Shaping a nanobody against an Asp23/Gls24 family protein

At the end of one helix on our target sat a glycine, a residue with no side chain, which left its backbone open to an approaching partner. A glutamate lay next to it, and a hydrophobic patch close by. The target was an Asp23/Gls24 family envelope stress response protein from the Terrabacteria group, or possibly one domain of it, and the binder was a nanobody. All the structures and binding effects here came from computation, not measurement, and they may be mistaken.

The target sequence: MGEEILLEGLGVAPSVLETIATLAAEGVEGVAAVSSRPVAGLVGKQSSRGVSVEVGDGGALSVAVHVTVLYGKPLRQVAEDVKAAIADAMRAQTGHEVGAVDVFIDGIVFPEQ

The starting nanobody: QVQLQESGGGLVQAGGSLRLSCAASGSDISDDVVGWYRQAPGKEREFVATIAKLGITNYADSVKGRFTISRDNAKNTVYLQMNSLKPEDTAVYYCAVKIRDRGGGLRVTYYWGQGTQVTVSS

Folding the sequences together gives this model.
């Protein structure tokens, strides 16, 4: 049984919050993908899927997300757009505010075309 | 391989509305990020809107509140409802689907439609 995050009396599995953040980030212009990381000892498995979500004081969410960005896109603007997209999706899907979003740009990807 | 076909473009007066459709064939795009982009003559192609799984949407600031992206997965089709159109919305509108290689997300391929012209007269 995994750790649950309580949002005003509703238990939410961390994987649900991570999924919402991932989908929000991947829809942002300039984001190629949310990064994934191998699980130690298991080839090809990711351990955190490049996203972590915690509940802070007052129930506000803190999100860390790792993304790869398309070549030629303004990195600061992409990061700000990712922060906004995650905050909007969390409010819409869970009703809770996001207090902080940390965006880590792990790499640059060249689009095929 | 996925193929995308846009439709619904045309000539409309400022303040008017149009609904664009992007029908996909050759592959189911229900779980993919699908977007609308536009290119005016002499300008770079610019982002308009995207829709991801679970209906999570993003919009360019210039269209927020006026445009709505939606998806009908049963028809494998994505829509762009464009309201309160302005002359600066004149462009060729393209849909695109972003397909990730399953090898850890390090490769991305975009499949583009051929475009549909939207012209907004003043």
């Amino acid at each position: 049984m995994g750790e649950e995050i309580l949002l005003e009396g509703l238990g939410v599995a961390p994987s649900v919050l991570e999924t919402i953040a991932t989908l929000a980030a991947e829809g942002v212009e300039g984001v190629a993908a949310v990064s994934s990381r191998p699980v130690a000892g298991l080839v090809g498995k990711q351990s955190s899927r490049g996203v972590s979500v915690e509940v802070g004081d007052g129930g506000a969410l803190s999100v860390a997300v790792h993304v790869t960005v398309l070549y030629g896109k303004p990195l600061r603007q992409v990061a700000e757009d990712v922060k906004a997209a995650i905050a909007d999706a969390m409010r819409a899907q869970t009703g809770h505010e996001v207090g902080a979003v940390d965006v880590f740009i792990d790499g640059i990807v060249f689009p095929e075309q | 391989q996925v193929q995308l076909q846009e439709s619904g473009g045309g000539l409309v007066q400022a303040g008017g509305s149009l609904r664009l459709s992007c029908a996909a064939s050759g592959s189911d795009i229900s779980d993919d990020v699908v977007g609308w982009y536009r290119q005016a003559p002499g300008k770079e192609r610019e982002f308009v809107a995207t829709i991801a799984k679970l209906g999570i949407t993003n919009y360019a600031d210039s269209v927020k509140g006026r445009f709505t992206i939606s998806r009908d997965n049963a028809k494998n089709t994505v829509y762009l409802q464009m309201n309160s159109l302005k002359p600066e919305d004149t462009a060729v509108y393209y849909c695109a689907v972003k397909i990730r290689d399953r090898g850890g997300g390090l490769r991305v391929t975009y499949y583009w439609g051929q475009g549909t012209q939207v012209t907004v007269s003043s």

Numbering ran sequentially along each chain, with no antibody scheme. In the starting model, the binder's CDR2 loop hydrogen bonded to the backbone of that glycine, target Gly27, and covered target Leu23, Ala24 and Ala89. CDR3 reached target Glu26, Val31, Ala32, Ala33 and Leu70, while CDR1 touched the helix end and the framework met target Glu29. Each trial changed the best nanobody so far, which I'll call the working design.

The first trial put leucine in place of Asn58 and asparagine in place of Arg100. Predicted affinity was lower. Binder Asn58, in CDR2, had hydrogen bonded to the backbone of target Gly27, and Arg100, in CDR3, had formed a salt bridge with target Glu26 and rested on target Ala33. The variant could not be placed reliably, and either change might have been responsible.

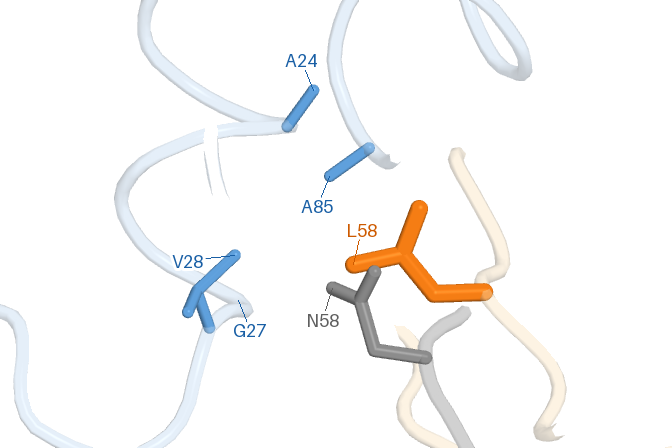
Leucine in place of binder Asn58 near target Gly27 and Val28, with the old side chain gray, the new one orange and target residues blue. Each close-up shows one of several predicted models, with close polar atoms joined by dashes; only those that persist from model to model count as bonds in the text.

Next came methionine in place of Tyr110, in CDR3, which was predicted to impair binding severely. The tyrosine had lain against target Leu70, and without it the model settled on no dependable arrangement. A flexible chain may have been a poor substitute for a flat, rigid ring on that surface.

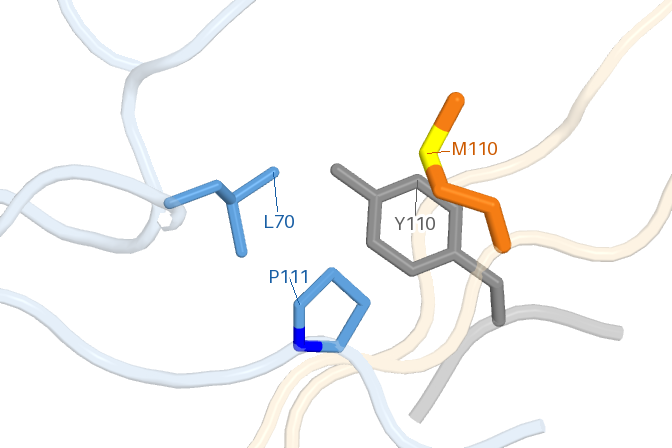
Methionine in place of binder Tyr110, beside target Leu70 and Pro111.

With histidine in place of Val33 and aspartate in place of Ile56, predicted affinity was far lower. Binder Val33, in CDR1, had sat against target Glu26 and Gly27, while Ile56, in CDR2, had covered target Leu23, Ala24 and Ala89. Both changes put polar groups where hydrocarbon had been, but the new complex was uncertain and their effects could not be separated.

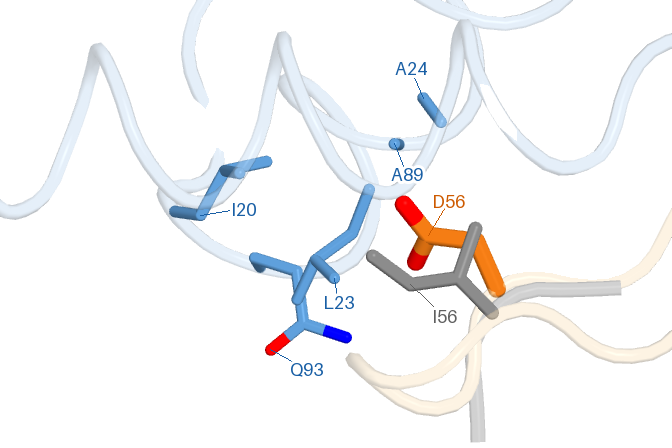
Aspartate in place of binder Ile56, laid onto the earlier design's pose near target Leu23, Ala24 and Ala89.

The fourth trial combined phenylalanine in place of Leu54 with histidine in place of Arg100, and predicted affinity was much lower. Binder Leu54, in CDR2, had touched target Leu23. Histidine, shorter than arginine and mostly neutral, probably could not keep the salt bridge to target Glu26, though with no trustworthy structure the phenylalanine remained just as suspect.

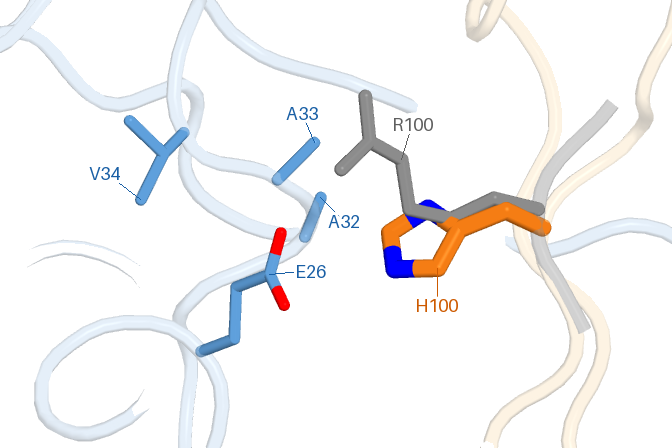
Histidine in place of binder Arg100, with target Glu26, Ala33 and Val34.

Phenylalanine in place of Ile56, together with arginine in place of Gly105, was predicted to impair binding greatly. Binder Gly105, in CDR3, had made no lasting contact, and the variant's position was unresolved. The ring might have been too bulky for the patch around target Ala24, or the loop might have needed glycine's flexibility.

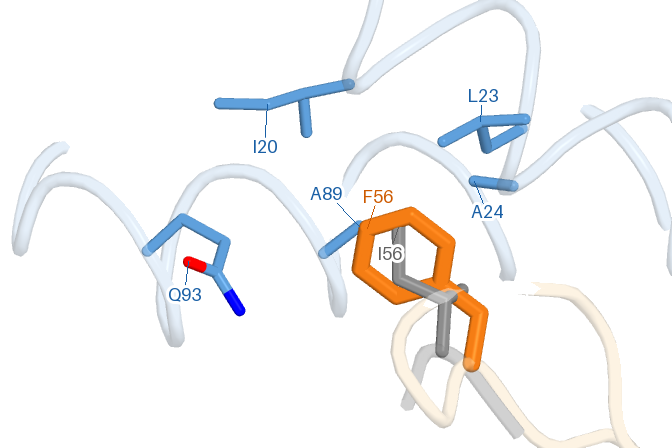
Phenylalanine in place of binder Ile56, among target Leu23, Ala24 and Ala89.

The sixth trial brought glycine in place of Lys53 and phenylalanine in place of Tyr110. Predicted affinity was higher, and both changes entered the working design. In CDR2, the lysine had leaned on target Leu23, which the glycine only grazed. Binder Phe110 kept the contact with target Leu70 and added target Pro111, and binder Arg100 gained a hydrogen bond to the backbone of target Val34. A ring without its hydroxyl plausibly suited the nonpolar leucine and proline, but neither change was tested alone.

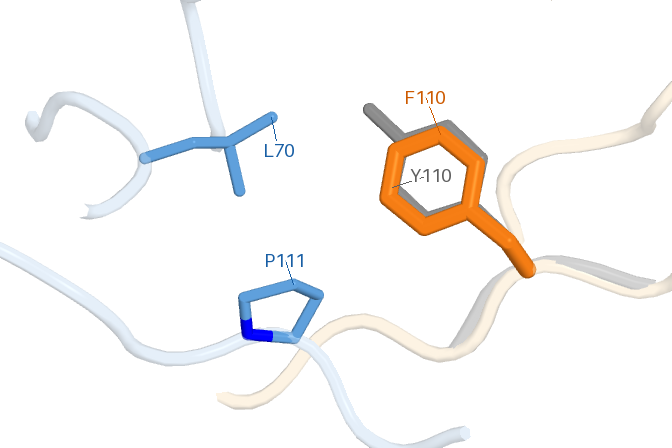
Phenylalanine in place of binder Tyr110, beside target Leu70 and Pro111.

Aspartate in place of Ile56 then returned on its own, and predicted affinity was far lower than for the new working design. No reliable complex emerged. The isoleucine had faced target Leu23, Ala24 and Ala89, whose side chains offered nothing to a carboxylate, so the likely cost was burying a charge while giving up hydrophobic packing.

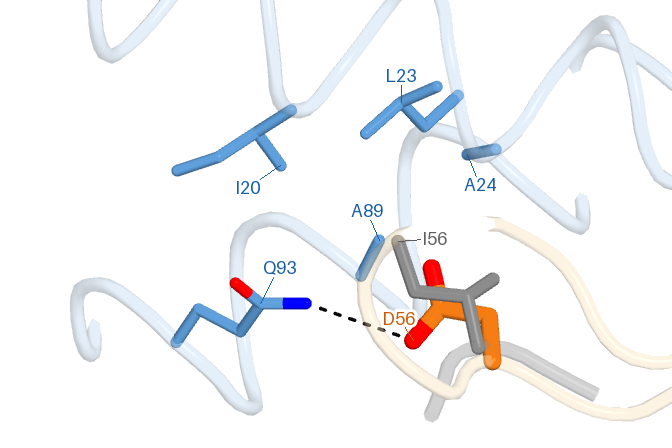
Aspartate in place of binder Ile56, with target Leu23, Ala24 and Ala89.

Putting phenylalanine in place of Asn58 was predicted to impair binding. The ring settled against target Gly27, Val28 and Ala85, but the hydrogen bond to the glycine's backbone was gone. Touching more of the target apparently did not repay the loss of a well-placed polar bond. Binder Arg100 also lost its bond to target Val34, which may have contributed.

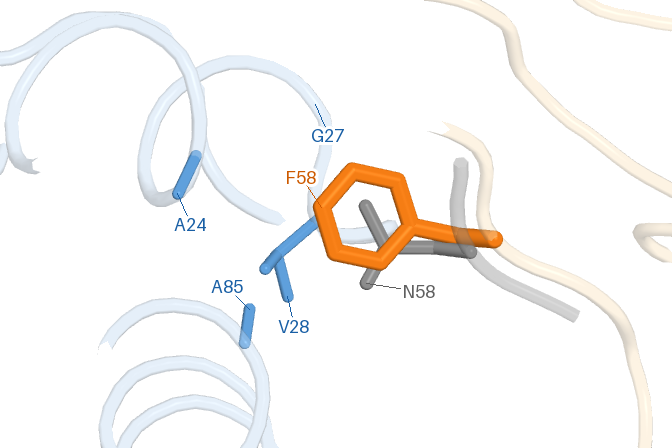
Phenylalanine in place of binder Asn58, near target Gly27, Val28 and Ala85.

In the ninth trial, glycine in place of Val33 and lysine in place of Arg100 left predicted affinity much lower. Both original binder residues had contacted target Glu26, and the variant had no convincing placement. Glycine removed the valine's packing surface, while lysine kept the charge but lacked arginine's broad hydrogen-bonding head. Either loss could have mattered.

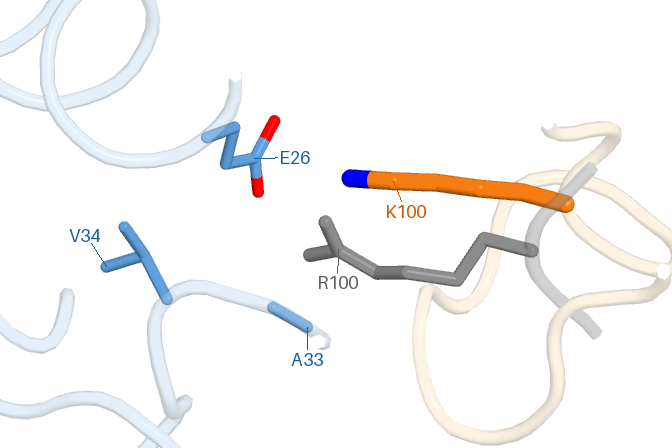
Lysine in place of binder Arg100, laid onto the earlier design's pose beside target Glu26, Ala33 and Val34.

Tyrosine in place of Ile56 was predicted to impair binding sharply. The isoleucine's fit against target Leu23, Ala24 and Ala89 gave way to an ill-defined complex. Because this ring came without a second change, it was better evidence than the earlier phenylalanine that the patch might lack room for an aromatic side chain.

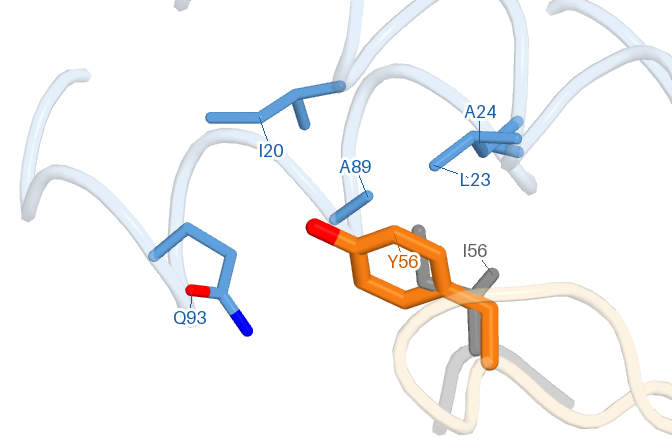
Tyrosine in place of binder Ile56, among target Leu23, Ala24 and Ala89.

The eleventh trial put glutamine in place of Arg107, in CDR3. This was predicted to improve binding and was carried forward. The arginine had formed a salt bridge with target Glu112, whereas the glutamine made no persistent contact. The contacts did not explain the gain, a reminder that a modelled salt bridge need not be a net benefit.

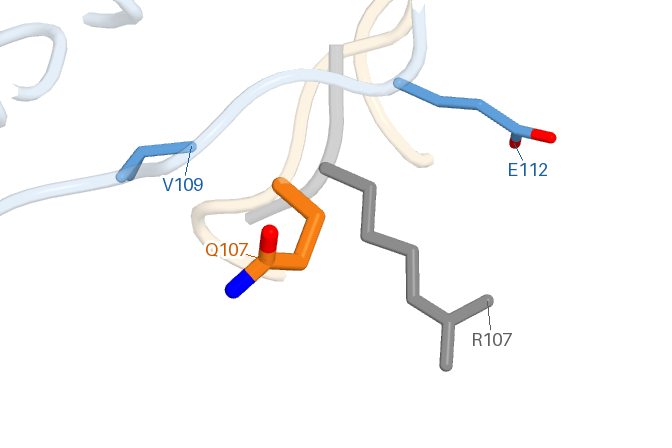
Glutamine in place of binder Arg107, with target Val109 and Glu112.

With arginine in place of Lys98, also in CDR3, predicted affinity was far lower. The lysine had donated hydrogen bonds to the backbone of target Glu26, Val31 and Ala32, and the arginine variant could not be positioned with confidence. Since the charge was unchanged, shape was the likelier cause: a compact ammonium tip could sit among carbonyl oxygens where a wide, flat group might not.

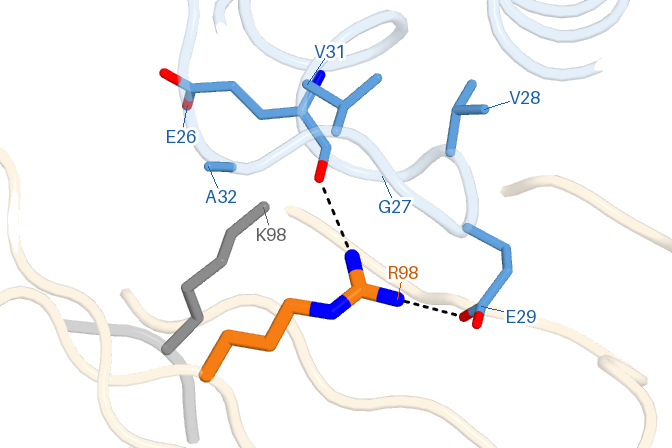
Arginine in place of binder Lys98, near target Glu26, Val31 and Ala32.

Valine in place of Leu54 gave a lower predicted affinity. Both side chains rested on target Leu23, so the contact partner alone did not account for the difference. Valine, one carbon shorter, perhaps covered that leucine less fully.

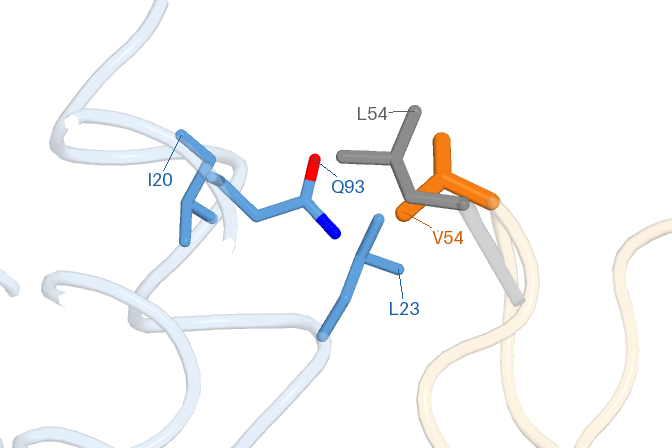
Valine in place of binder Leu54, with target Ile20, Leu23 and Gln93.

Leucine in place of Ile56 left predicted affinity essentially unchanged, and the working design kept its isoleucine. The leucine met the same target residues, Leu23, Ala24 and Ala89. Set beside the aspartate and the rings, this suggested that the patch favored a medium-sized aliphatic side chain and cared little where it branched.

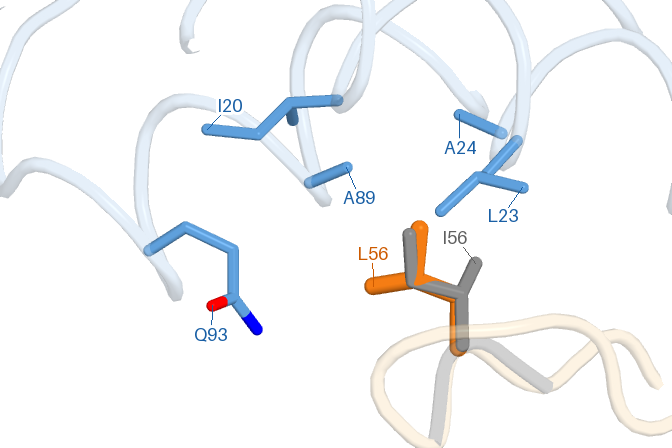
Leucine in place of binder Ile56, beside target Leu23, Ala24 and Ala89.

The fifteenth trial, arginine in place of Val33, was predicted to impair binding heavily. The valine had fitted close against target Glu26 and Gly27, and no credible arrangement was found for its replacement. A long, charged side chain probably had too little room at the helix end, in keeping with the earlier trial that included histidine here.

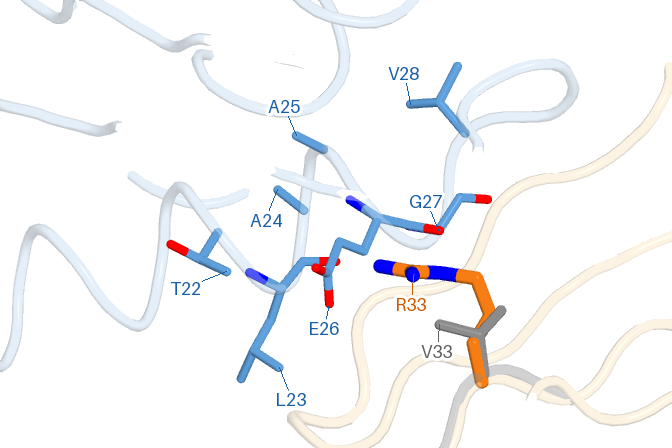
Arginine in place of binder Val33, laid onto the earlier design's pose near target Leu23, Glu26 and Gly27.

Then came tyrosine in place of Arg100, for which predicted affinity was much lower. The ring still touched target Ala33, but the salt bridge to target Glu26 and the bond to target Val34 disappeared. Binder Val33 also lost touch with target Gly27, and binder Lys98 lost its bond to target Ala32, as though the ring had unsettled its neighbors.

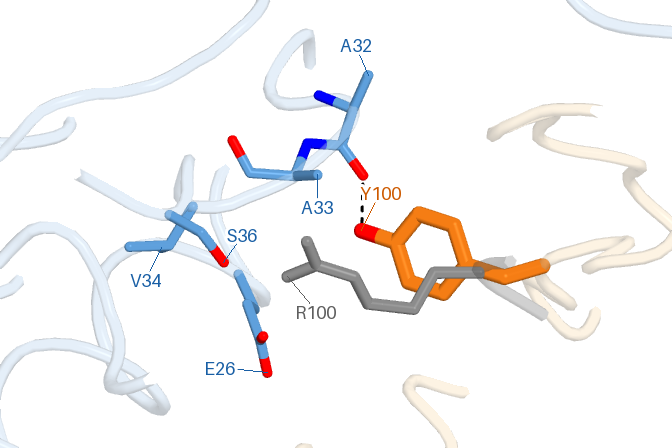
Tyrosine in place of binder Arg100, with target Glu26, Ala32, Ala33 and Val34.

Alanine in place of Val108, in CDR3, was predicted to impair binding. The valine had nestled against target Ala32 and Pro111, while the alanine only brushed the former. The backbone of binder Leu106 gained a hydrogen bond to target Thr68, but binder Lys98 lost its bond to target Ala32, and binder Arg100 let go of target Ala33 and Val34. The valine's bulk may have helped seat the whole loop.

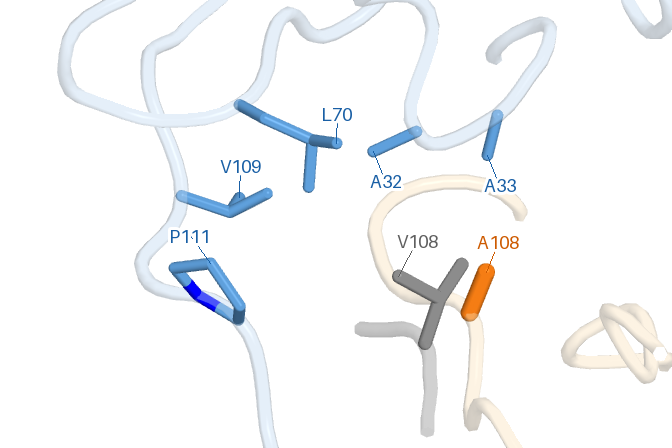
Alanine in place of binder Val108, near target Ala32 and Pro111.

With isoleucine in place of Arg100, predicted affinity was higher, and the change was kept. The isoleucine packed against target Glu26 and Ala33, while binder Arg102 took over both the salt bridge to that glutamate and the hydrogen bond to the backbone of target Val34. Binder Leu106 also came to rest on target Ala33. The loop seemed to have gained packing while handing its polar duties to a neighbor, a transfer not seen with tyrosine.

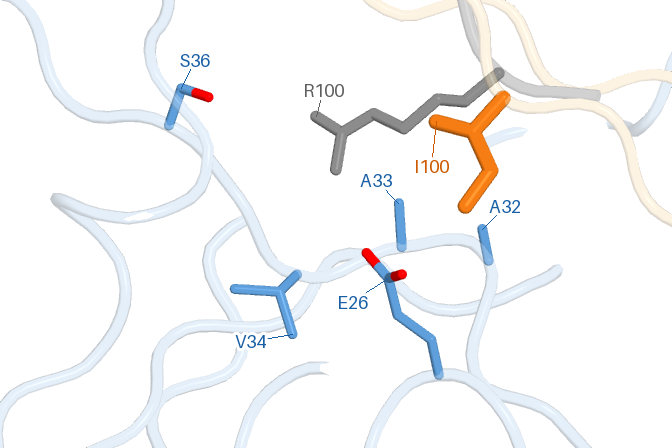
Isoleucine in place of binder Arg100, with target Glu26, Ala33 and Val34.

That trial gave the best design overall, with a predicted affinity far higher than at the start and a confidently modelled interface. It carried glycine in place of Lys53, isoleucine in place of Arg100, glutamine in place of Arg107 and phenylalanine in place of Tyr110.

The final nanobody: QVQLQESGGGLVQAGGSLRLSCAASGSDISDDVVGWYRQAPGKEREFVATIAGLGITNYADSVKGRFTISRDNAKNTVYLQMNSLKPEDTAVYYCAVKIIDRGGGLQVTFYWGQGTQVTVSS

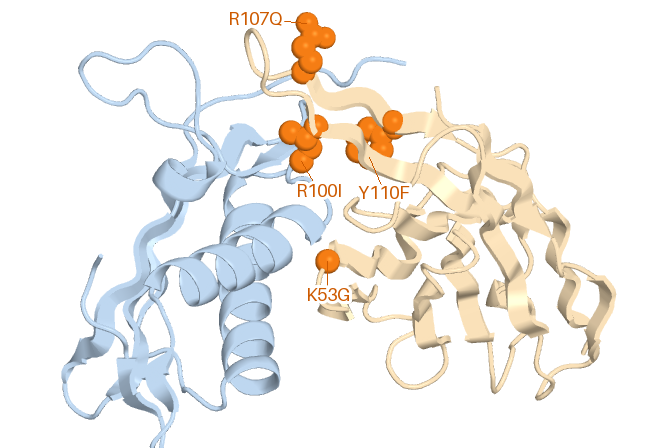
The whole final complex, with the target pale blue, the binder pale orange and the side chains that differ from the start as orange spheres.

So what did this target want from a binder? The predictions favored hydrogen bonds to its exposed backbone, from binder Thr50 and Asn58 to target Gly27, and from a lysine at binder position 98 to target Glu26, Val31 and Ala32. They favored a small valine at binder position 33 against the helix end, and an arginine partner for target Glu26, best supplied from binder position 102 with isoleucine packing at 100.

Around that center, they favored hydrophobic side chains of matching size: leucine at binder position 54 on target Leu23, isoleucine or leucine at 56 over target Leu23, Ala24 and Ala89, valine at 108 on target Ala32, and an aromatic ring at 110 against target Leu70 and Pro111. They argued against aspartate or a ring at binder position 56, arginine at 33 or 98, tyrosine at 100, methionine at 110, shorter side chains at 54 or 108, and trading the hydrogen bond at 58 for hydrophobic bulk.